# Nanobody variants against ribosomal protein uL29

The target is large ribosomal subunit protein uL29 from the Parcubacteria group.

Target sequence: MLQFKELENRSVNDLQQVLKDSRQKLQELRFKVASKQLKNIREIRSVRLTIAHILTILQRRRAAAPDQGTSPADATTKHQSL

Starting nanobody, numbered sequentially along the chain: QVQLVESGGGSVQAGGSLRLSCAASGNTSSIKVMGWFRQGPGKEREGVASINLRKGTTYYTDSVKGRFTISQDNAKNTIYLQMNSLKPEDTAMYFCAGAGGGYASALYSIFYDYWGRGTQVTVSS

This is the structural model for those sequences.
């Protein structure tokens, strides 16, 4: 699991790349569970918590960055990787 | 099974150089990325450098860019970390790590499957 302190000062681009890789890792771990190859469920929880930490930080940065005027803003994106 | 063994740690004065080695053995064909991590006293473990073994692509944390160089010798299943212009803040236990996945975020520990025991690097002023 990556803690908030490890992630808070990373660039948006870095956080988005870690998010993408974490979702890929989560998908691989879920496949291993389905094929009975994974015995340690704590690894799945660790990756899920890392995804949640990244999403929280990214959402906070969108809330701190003003909207781009009158256009619909992506800051209200509801997608989650759960 | 994969086993990683680090060597080359030691003590050096600030401004000095060290070269770390990490030899991989066992099922080494399963490893796609290798890297170096470090943990200083009272600090979280952090990624230092990594290399994609097939592509040769390298990545460095900002604090070591221009001073540290990661390299590989595929014939020996070994990676190296050449550490130049060492500073007291580089003092840490240095760990070798290997990953079966080829993740782009290669400086984050959650993506690494295999770990060495570490080698101590101490830089005195």
């Amino acid at each position: 699991m990556l803690q908030f302190k490890e992630l808070e000062n990373r660039s948006v681009n870095d956080l988005q790349q870690v998010l993408k890789d974490s979702r890929q890792k989560l998908q691989e771990l879920r496949f291993k569970v389905a094929s009975k190859q994974l015995k340690n469920i704590r690894e799945i929880r660790s990756v899920r918590l890392t995804i949640a930490h990244i999403l929280t930080i990214l959402q906070r940065r969108r809330a701190a960055a003003p909207d781009q005027g009158t256009s619909p803003a992506d800051a209200t994106t509801k997608h989650q990787s759960l | 099974q994969v086993q990683l063994v680090e060597s080359g740690g030691g003590s050096v004065q600030a401004g000095g150089s060290l070269r770390l080695s990490c030899a991989a053995s066992g099922n080494t064909s399963s490893i796609k990325v290798m890297g170096w991590f470090r943990q200083g006293p009272g600090k979280e473990r952090e990624g230092v450098a990594s290399i994609n073994l097939r592509k040769g692509t390298t990545y460095y944390t900002d604090s070591v860019k221009g001073r540290f160089t990661i390299s590989q010798d595929n014939a020996k299943n070994t990676i190296y970390l050449q550490m130049n212009s060492l500073k007291p803040e580089d003092t840490a236990m240095y760990f070798c790590a290997g990953a079966g996945g080829g993740y782009a975020s290669a400086l984050y520990s959650i993506f690494y499957d295999y770990w060495g025991r570490g080698t101590q690097v101490t830089v005195s002023s």

All structures and effects on binding described here are computational predictions, not laboratory measurements.

## The aromatic residues of CDR3

Y103T is expected to be a far weaker binder than the starting design. In the nanobody's CDR3 loop, Tyr103 lies against Asp21, Gln24 and Lys25 of a target helix and hydrogen bonds to the target's Glu28. With threonine there, no reliable binding mode is found. The short, branched side chain probably cannot cover the stretch of helix that the ring spans.

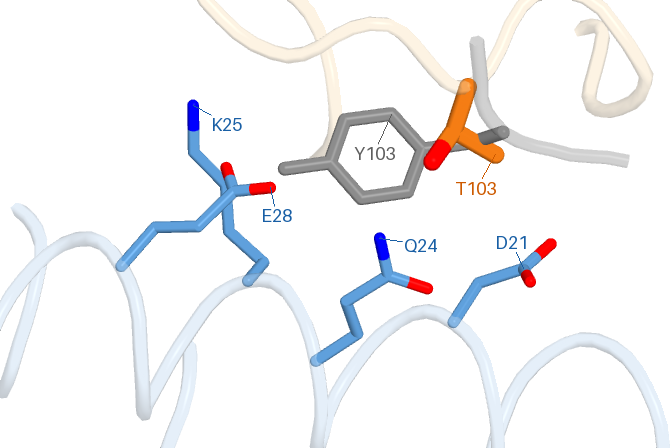
Y103T, with the old side chain in gray, the new one in orange and target residues Asp21, Gln24, Lys25 and Glu28 in blue. Dashes in these pictures mark polar contacts in a single prediction; the text counts only contacts that most of the models share.

Predicted affinity also falls sharply with Y103D+Y108F. The binder's Tyr108 originally rests on target residues Leu2, Asp14 and Val18 and hydrogen bonds to Arg10 and Asp14. Phenylalanine lacks the hydroxyl for such bonds, while aspartate at 103 replaces a ring with a charge. The modelled complex is too uncertain to interpret, and the two effects cannot be separated.

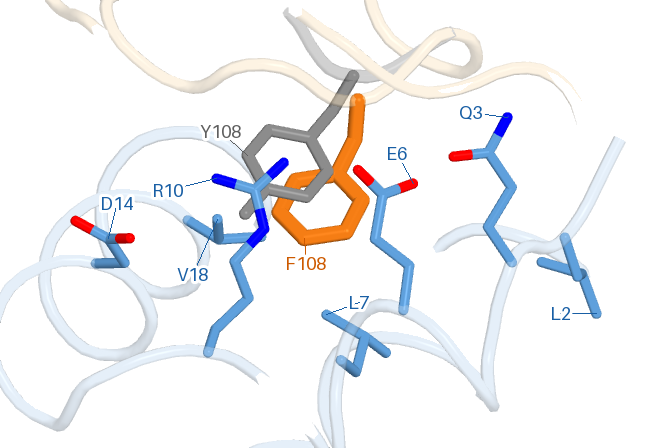
Y108F beside target residues including Leu2, Arg10, Asp14 and Val18.

Y108H+F111M is inferior to the starting design by the score. His108 touches the target's Arg10 and Val18 but makes neither of tyrosine's hydrogen bonds. Phe111 covers target residues Val18, Asp21, Ser22 and Lys25, of which methionine retains only Asp21 and Ser22. The binder's Ser105 also loses its hydrogen bonds to the target backbone, suggesting that the loop as a whole sits less snugly.

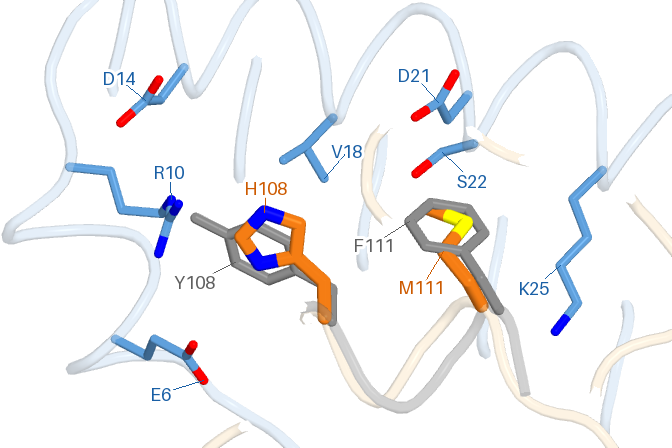
Y108H+F111M with target residues including Arg10, Val18, Asp21, Ser22 and Lys25.

## Around target Gln17 and the amino terminus

With A104K, predicted affinity increases, and this variant becomes the working design. Like alanine, Lys104 contacts the target's Gln17 and bonds through its backbone to Asp21, so its direct contacts do not explain the gain. Elsewhere, the nanobody's framework residue Glu44 no longer lies close to the target's Glu6, which may relieve some repulsion.

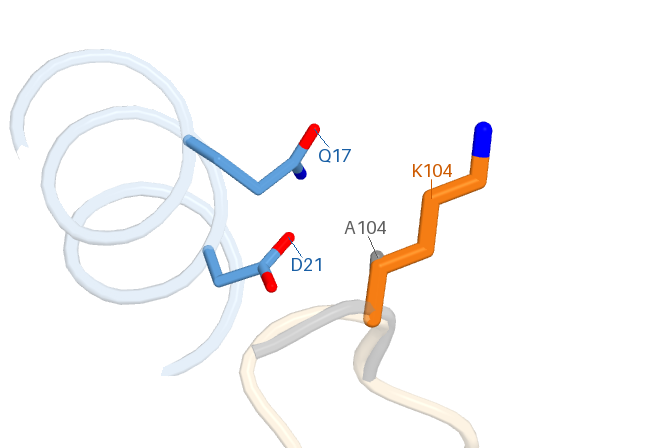
A104K next to target residues Gln17 and Asp21.

Adding K55R+S109V leaves predicted affinity essentially unchanged, and the pair is not retained. Neither lysine nor arginine at CDR2 position 55 engages the target consistently. Val109 grazes the target's Gln3, where serine had no stable contact, and the binder's Ser105 loses its bond to the backbone of target Val18. Both mutated positions appear peripheral.

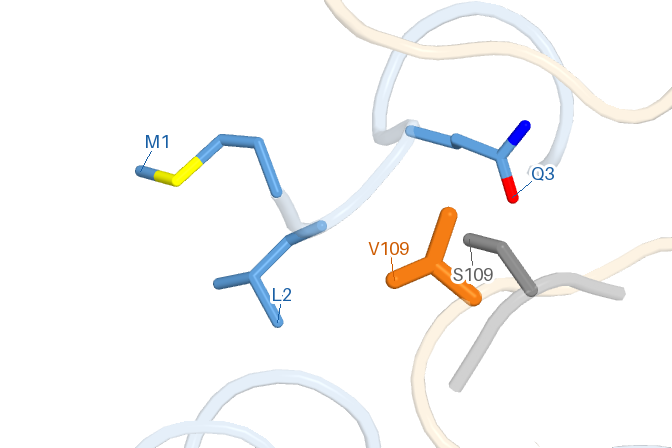
S109V near target residues Met1, Leu2 and Gln3.

## CDR3 along the target surface from Arg10 to Glu28

Y103V+S105T is far inferior to the working design by the score. The binder's Ser105 normally nestles against target Val18 and Asp21, hydrogen bonding to the backbone of the first and, through both its side chain and backbone, to the second. The variant has no dependable placement on the target. Threonine's extra methyl group could crowd this site, although losing the ring at 103 might be sufficient by itself.

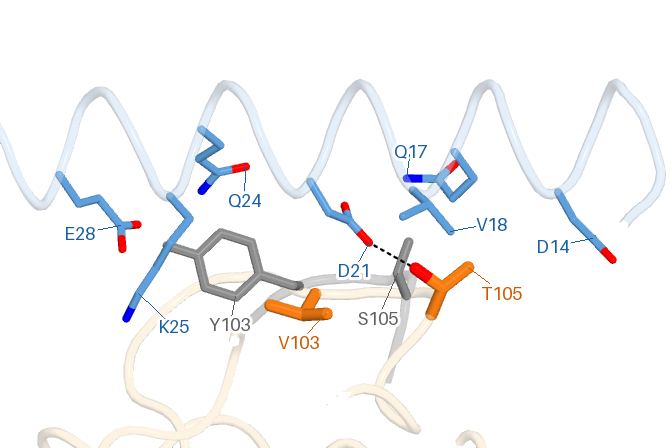
Y103V+S105T facing target residues including Val18, Asp21, Gln24, Lys25 and Glu28.

For Y103F+S105D, predicted affinity decreases steeply. No trustworthy arrangement of the chains emerges, so any explanation rests on the earlier contacts. Phenylalanine preserves the ring but cannot hydrogen bond to the target's Glu28, and Asp105 would place a negative charge beside the target's Asp21. The pair does not reveal whether phenylalanine alone would be tolerated.

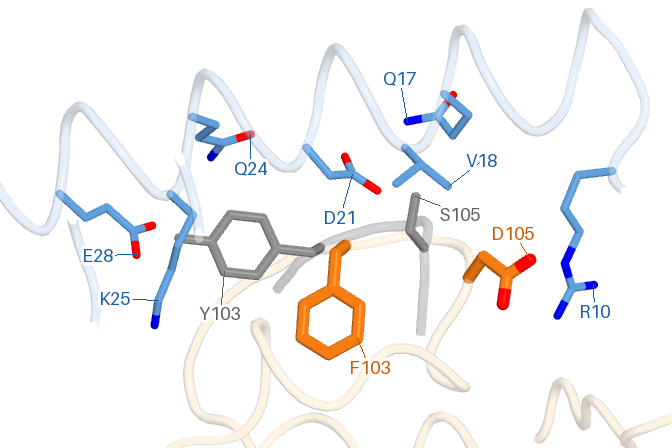
Y103F+S105D with target residues including Gln17, Val18, Asp21 and Glu28.

The Y108L+F111Y variant is expected to be a much weaker binder. In the working design, Tyr108 leans on target Leu7 and Val18 and bonds to Arg10, while Phe111 lies along the target helix from Val18 to Lys25. Leucine cannot form that bond, and a hydroxyl at 111 may be hard to bury. Either could contribute, as the new complex is not modelled with confidence.

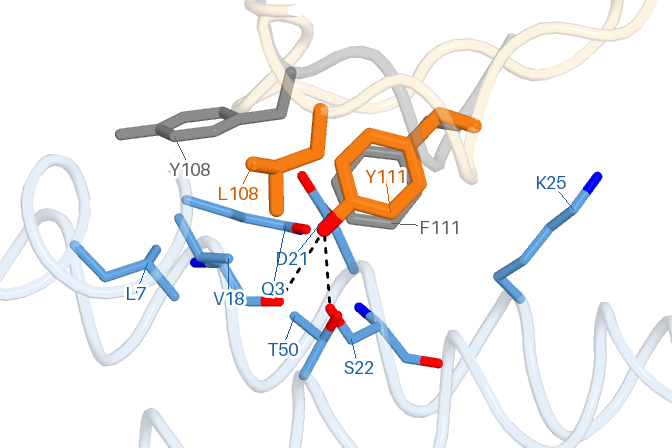
Y108L+F111Y among target residues including Leu7, Val18, Ser22, Lys25 and Thr50.

Y103D on its own causes a large fall in predicted affinity. As with threonine, the model cannot settle on a binding mode. Aspartate lacks the broad face that tyrosine lays against the target's Gln24 and Lys25, and it may also be repelled by Asp21 and Glu28. Since neutral threonine fares poorly too, lost packing is the simplest shared explanation.

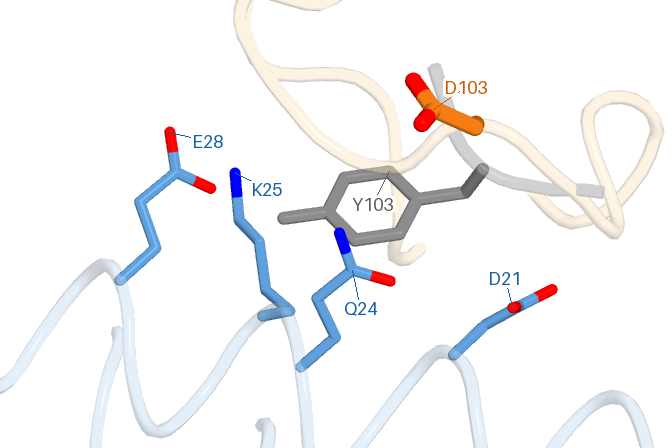
Y103D opposite target residues Asp21, Gln24, Lys25 and Glu28.

By the score, S105T+Y108A is greatly inferior to the working design. Thr105 keeps the hydrogen bonds to target Asp21 but loses its hold on Val18. Ala108 only brushes target Glu6, Leu7 and Val18, with no bond to Arg10. The nanobody shifts, so that its Tyr59 bonds to the target's Asp14 and its Asp62 comes close to that same negative charge. The new arrangement evidently does not compensate for the lost contacts.

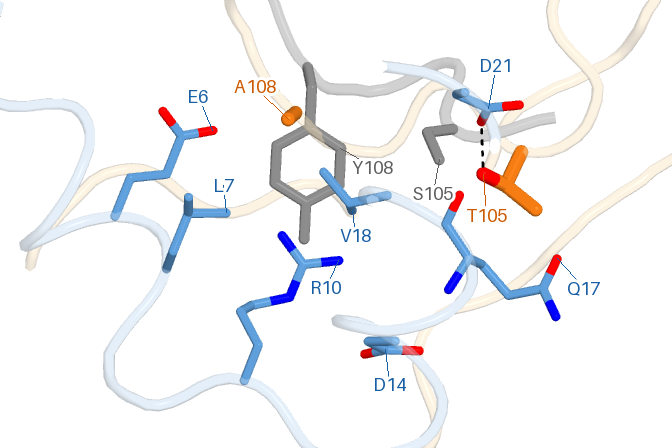
S105T+Y108A with target residues including Leu7, Arg10, Asp14, Val18 and Asp21.

Predicted affinity falls heavily with Y103S+S105N. Serine removes the aromatic surface facing the target's Gln24 and Lys25, and asparagine adds bulk beside its Val18 and Asp21. The resulting geometry is uncertain. The outcome matches those of other small residues at 103 and therefore says little about asparagine itself.

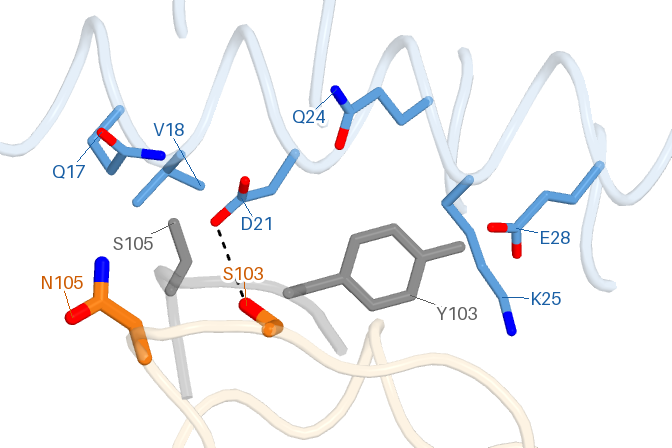
Y103S+S105N alongside target residues including Val18, Asp21, Gln24 and Lys25.

The single mutation Y108K is expected to yield a far weaker binder. Lysine offers no ring to lay against the target's Leu7 and Val18, and it would bring a positive charge toward Arg10, tyrosine's hydrogen-bond partner. These reasons are inferred, since no convincing complex is obtained. The working design still carries only A104K.

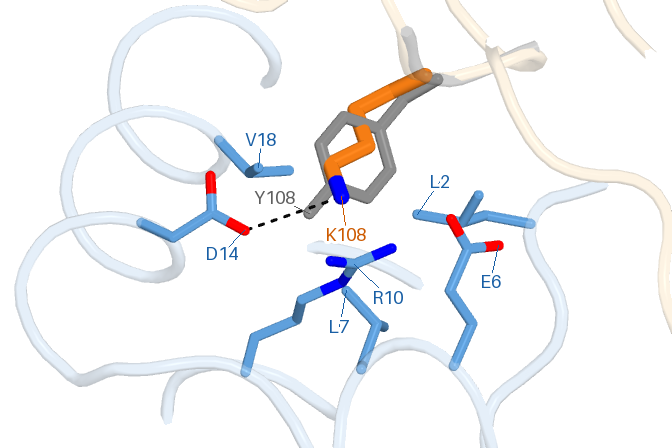
Y108K near target residues including Leu2, Leu7, Arg10 and Val18.

## The helix around target Glu28 and Lys32

V33L+G100E is superior by the score, and both mutations join the working design. Gly100 has no lasting contact with the target, whereas Glu100 forms a salt bridge with the target's Lys32, extending the interface along the helix. CDR1 position 33 makes no regular contact as either valine or leucine. The salt bridge is a plausible contributor, but its effect is not isolated.

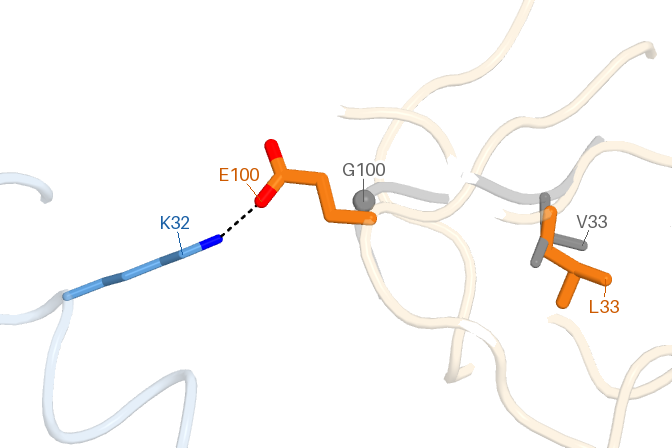
V33L+G100E shown with target residue Lys32.

Predicted affinity holds about level with Y103W, which is not adopted. In the current working design, Tyr103 contacts target Asp21, Gln24 and Lys25 without the earlier hydrogen bond to Glu28. Tryptophan covers the same residues and also reaches Glu28. Set beside the threonine and aspartate results, this suggests that a large aromatic face matters more here than tyrosine's hydroxyl.

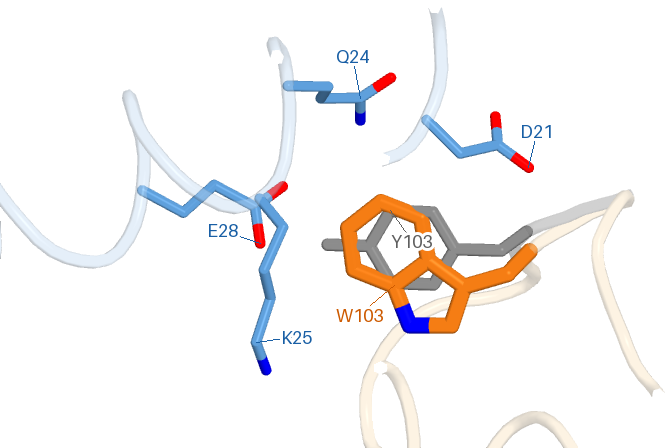
Y103W against target residues Asp21, Gln24, Lys25 and Glu28.

M34R+E100L is comparable to the working design by the score and is not carried forward. Leu100 gives up the salt bridge and only skims the target's Lys32. Binder position 34 has no persistent target contact before or after, while the binder's Ile110 gains contact with target Met1. The salt bridge thus seems dispensable, at least alongside these other changes.

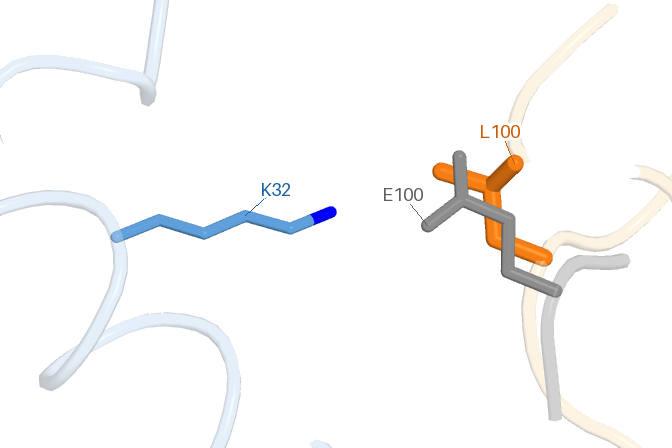
E100L beside target residue Lys32.

## The center and edges of the CDR3 footprint

With Y108H alone, predicted affinity decreases. Tyr108 here contacts target Leu2, Arg10 and Val18 and hydrogen bonds to Arg10. Histidine stays against Leu2 and Arg10 but loses both the bond and the Val18 contact, probably because its reach is shorter. As in Y108H+F111M, the binder's Ser105 also lets go of the target's Val18 backbone, suggesting that Tyr108 helps seat the nearby part of the loop.

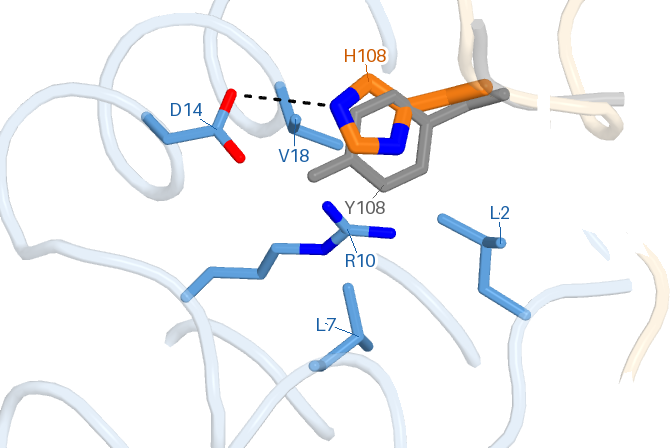
Y108H with target residues Leu2, Leu7, Arg10, Asp14 and Val18.

S105Y+F111W is expected to be a much weaker binder than the working design. Tyr105 lies against target Asp14, Gln17 and Val18 and bonds to Asp14, abandoning serine's bonds to Asp21 and the Val18 backbone. Trp111 retains target Asp21, Ser22 and Lys25 and adds a backbone hydrogen bond to Lys25, but loses Val18. The larger side chains seem to find new partners at the expense of the close fit around Val18 and Asp21, though neither can be blamed alone.

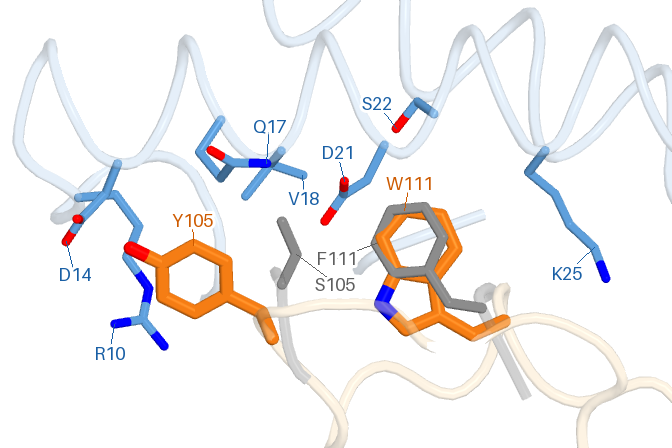
S105Y+F111W among target residues including Asp14, Gln17, Val18, Asp21 and Lys25.

Predicted affinity rises with K55R+G101Q, and both mutations are kept. Gln101 makes glancing contact with the target's Glu28, where glycine had no steady partner, and position 55 again has no consistent contact. So small a change at the interface does not readily explain the gain. K55R appeared earlier in a neutral pair, but with a different partner and background, so the credit cannot be assigned to G101Q alone.

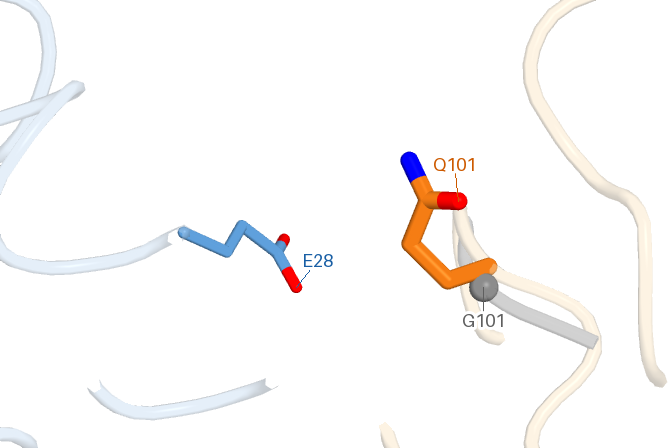
G101Q near target residue Glu28.

## The interface as a whole

The best design overall carries V33L+K55R+G100E+G101Q+A104K. It is far superior to the starting design by the score, and its interface is modelled with confidence.

Final sequence: QVQLVESGGGSVQAGGSLRLSCAASGNTSSIKLMGWFRQGPGKEREGVASINLRRGTTYYTDSVKGRFTISQDNAKNTIYLQMNSLKPEDTAMYFCAGAEQGYKSALYSIFYDYWGRGTQVTVSS

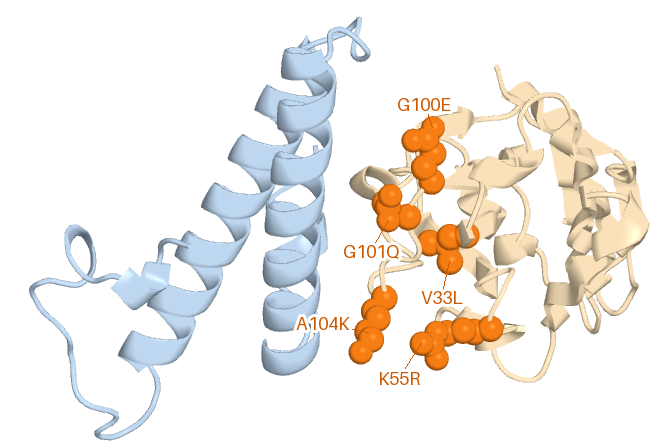
The final complex, with the target in pale blue, the binder in pale orange and side chains that differ from the start as orange spheres.

The predictions favor a binder that preserves its CDR3 core. Position 103 calls for a large aromatic residue, tyrosine or tryptophan, against target Asp21, Gln24 and Lys25. Position 108 is best served by tyrosine, which combines packing against target Leu2 and Val18 with a hydrogen bond to Arg10. A small, hydrogen-bonding serine at 105 suits target Asp21, and phenylalanine at 111 suits the helix surface from Val18 to Lys25, although both positions were changed only in pairs. The binder's Ile110, on target Met1, Leu2 and Thr50, and its Asp113, in a salt bridge with target Lys25, complete the core but were never varied.

The predicted gains come from mutations around that core. They include lysine at 104 and, each with a partner mutation, glutamine at 101 and glutamate at 100. Glu100 pairs with target Lys32 but also lies near the like-charged Glu28, and it does not appear essential. The predictions disfavor small residues at 103 and lysine or histidine at 108, and, less certainly, larger or charged residues at 105 and replacements for Phe111.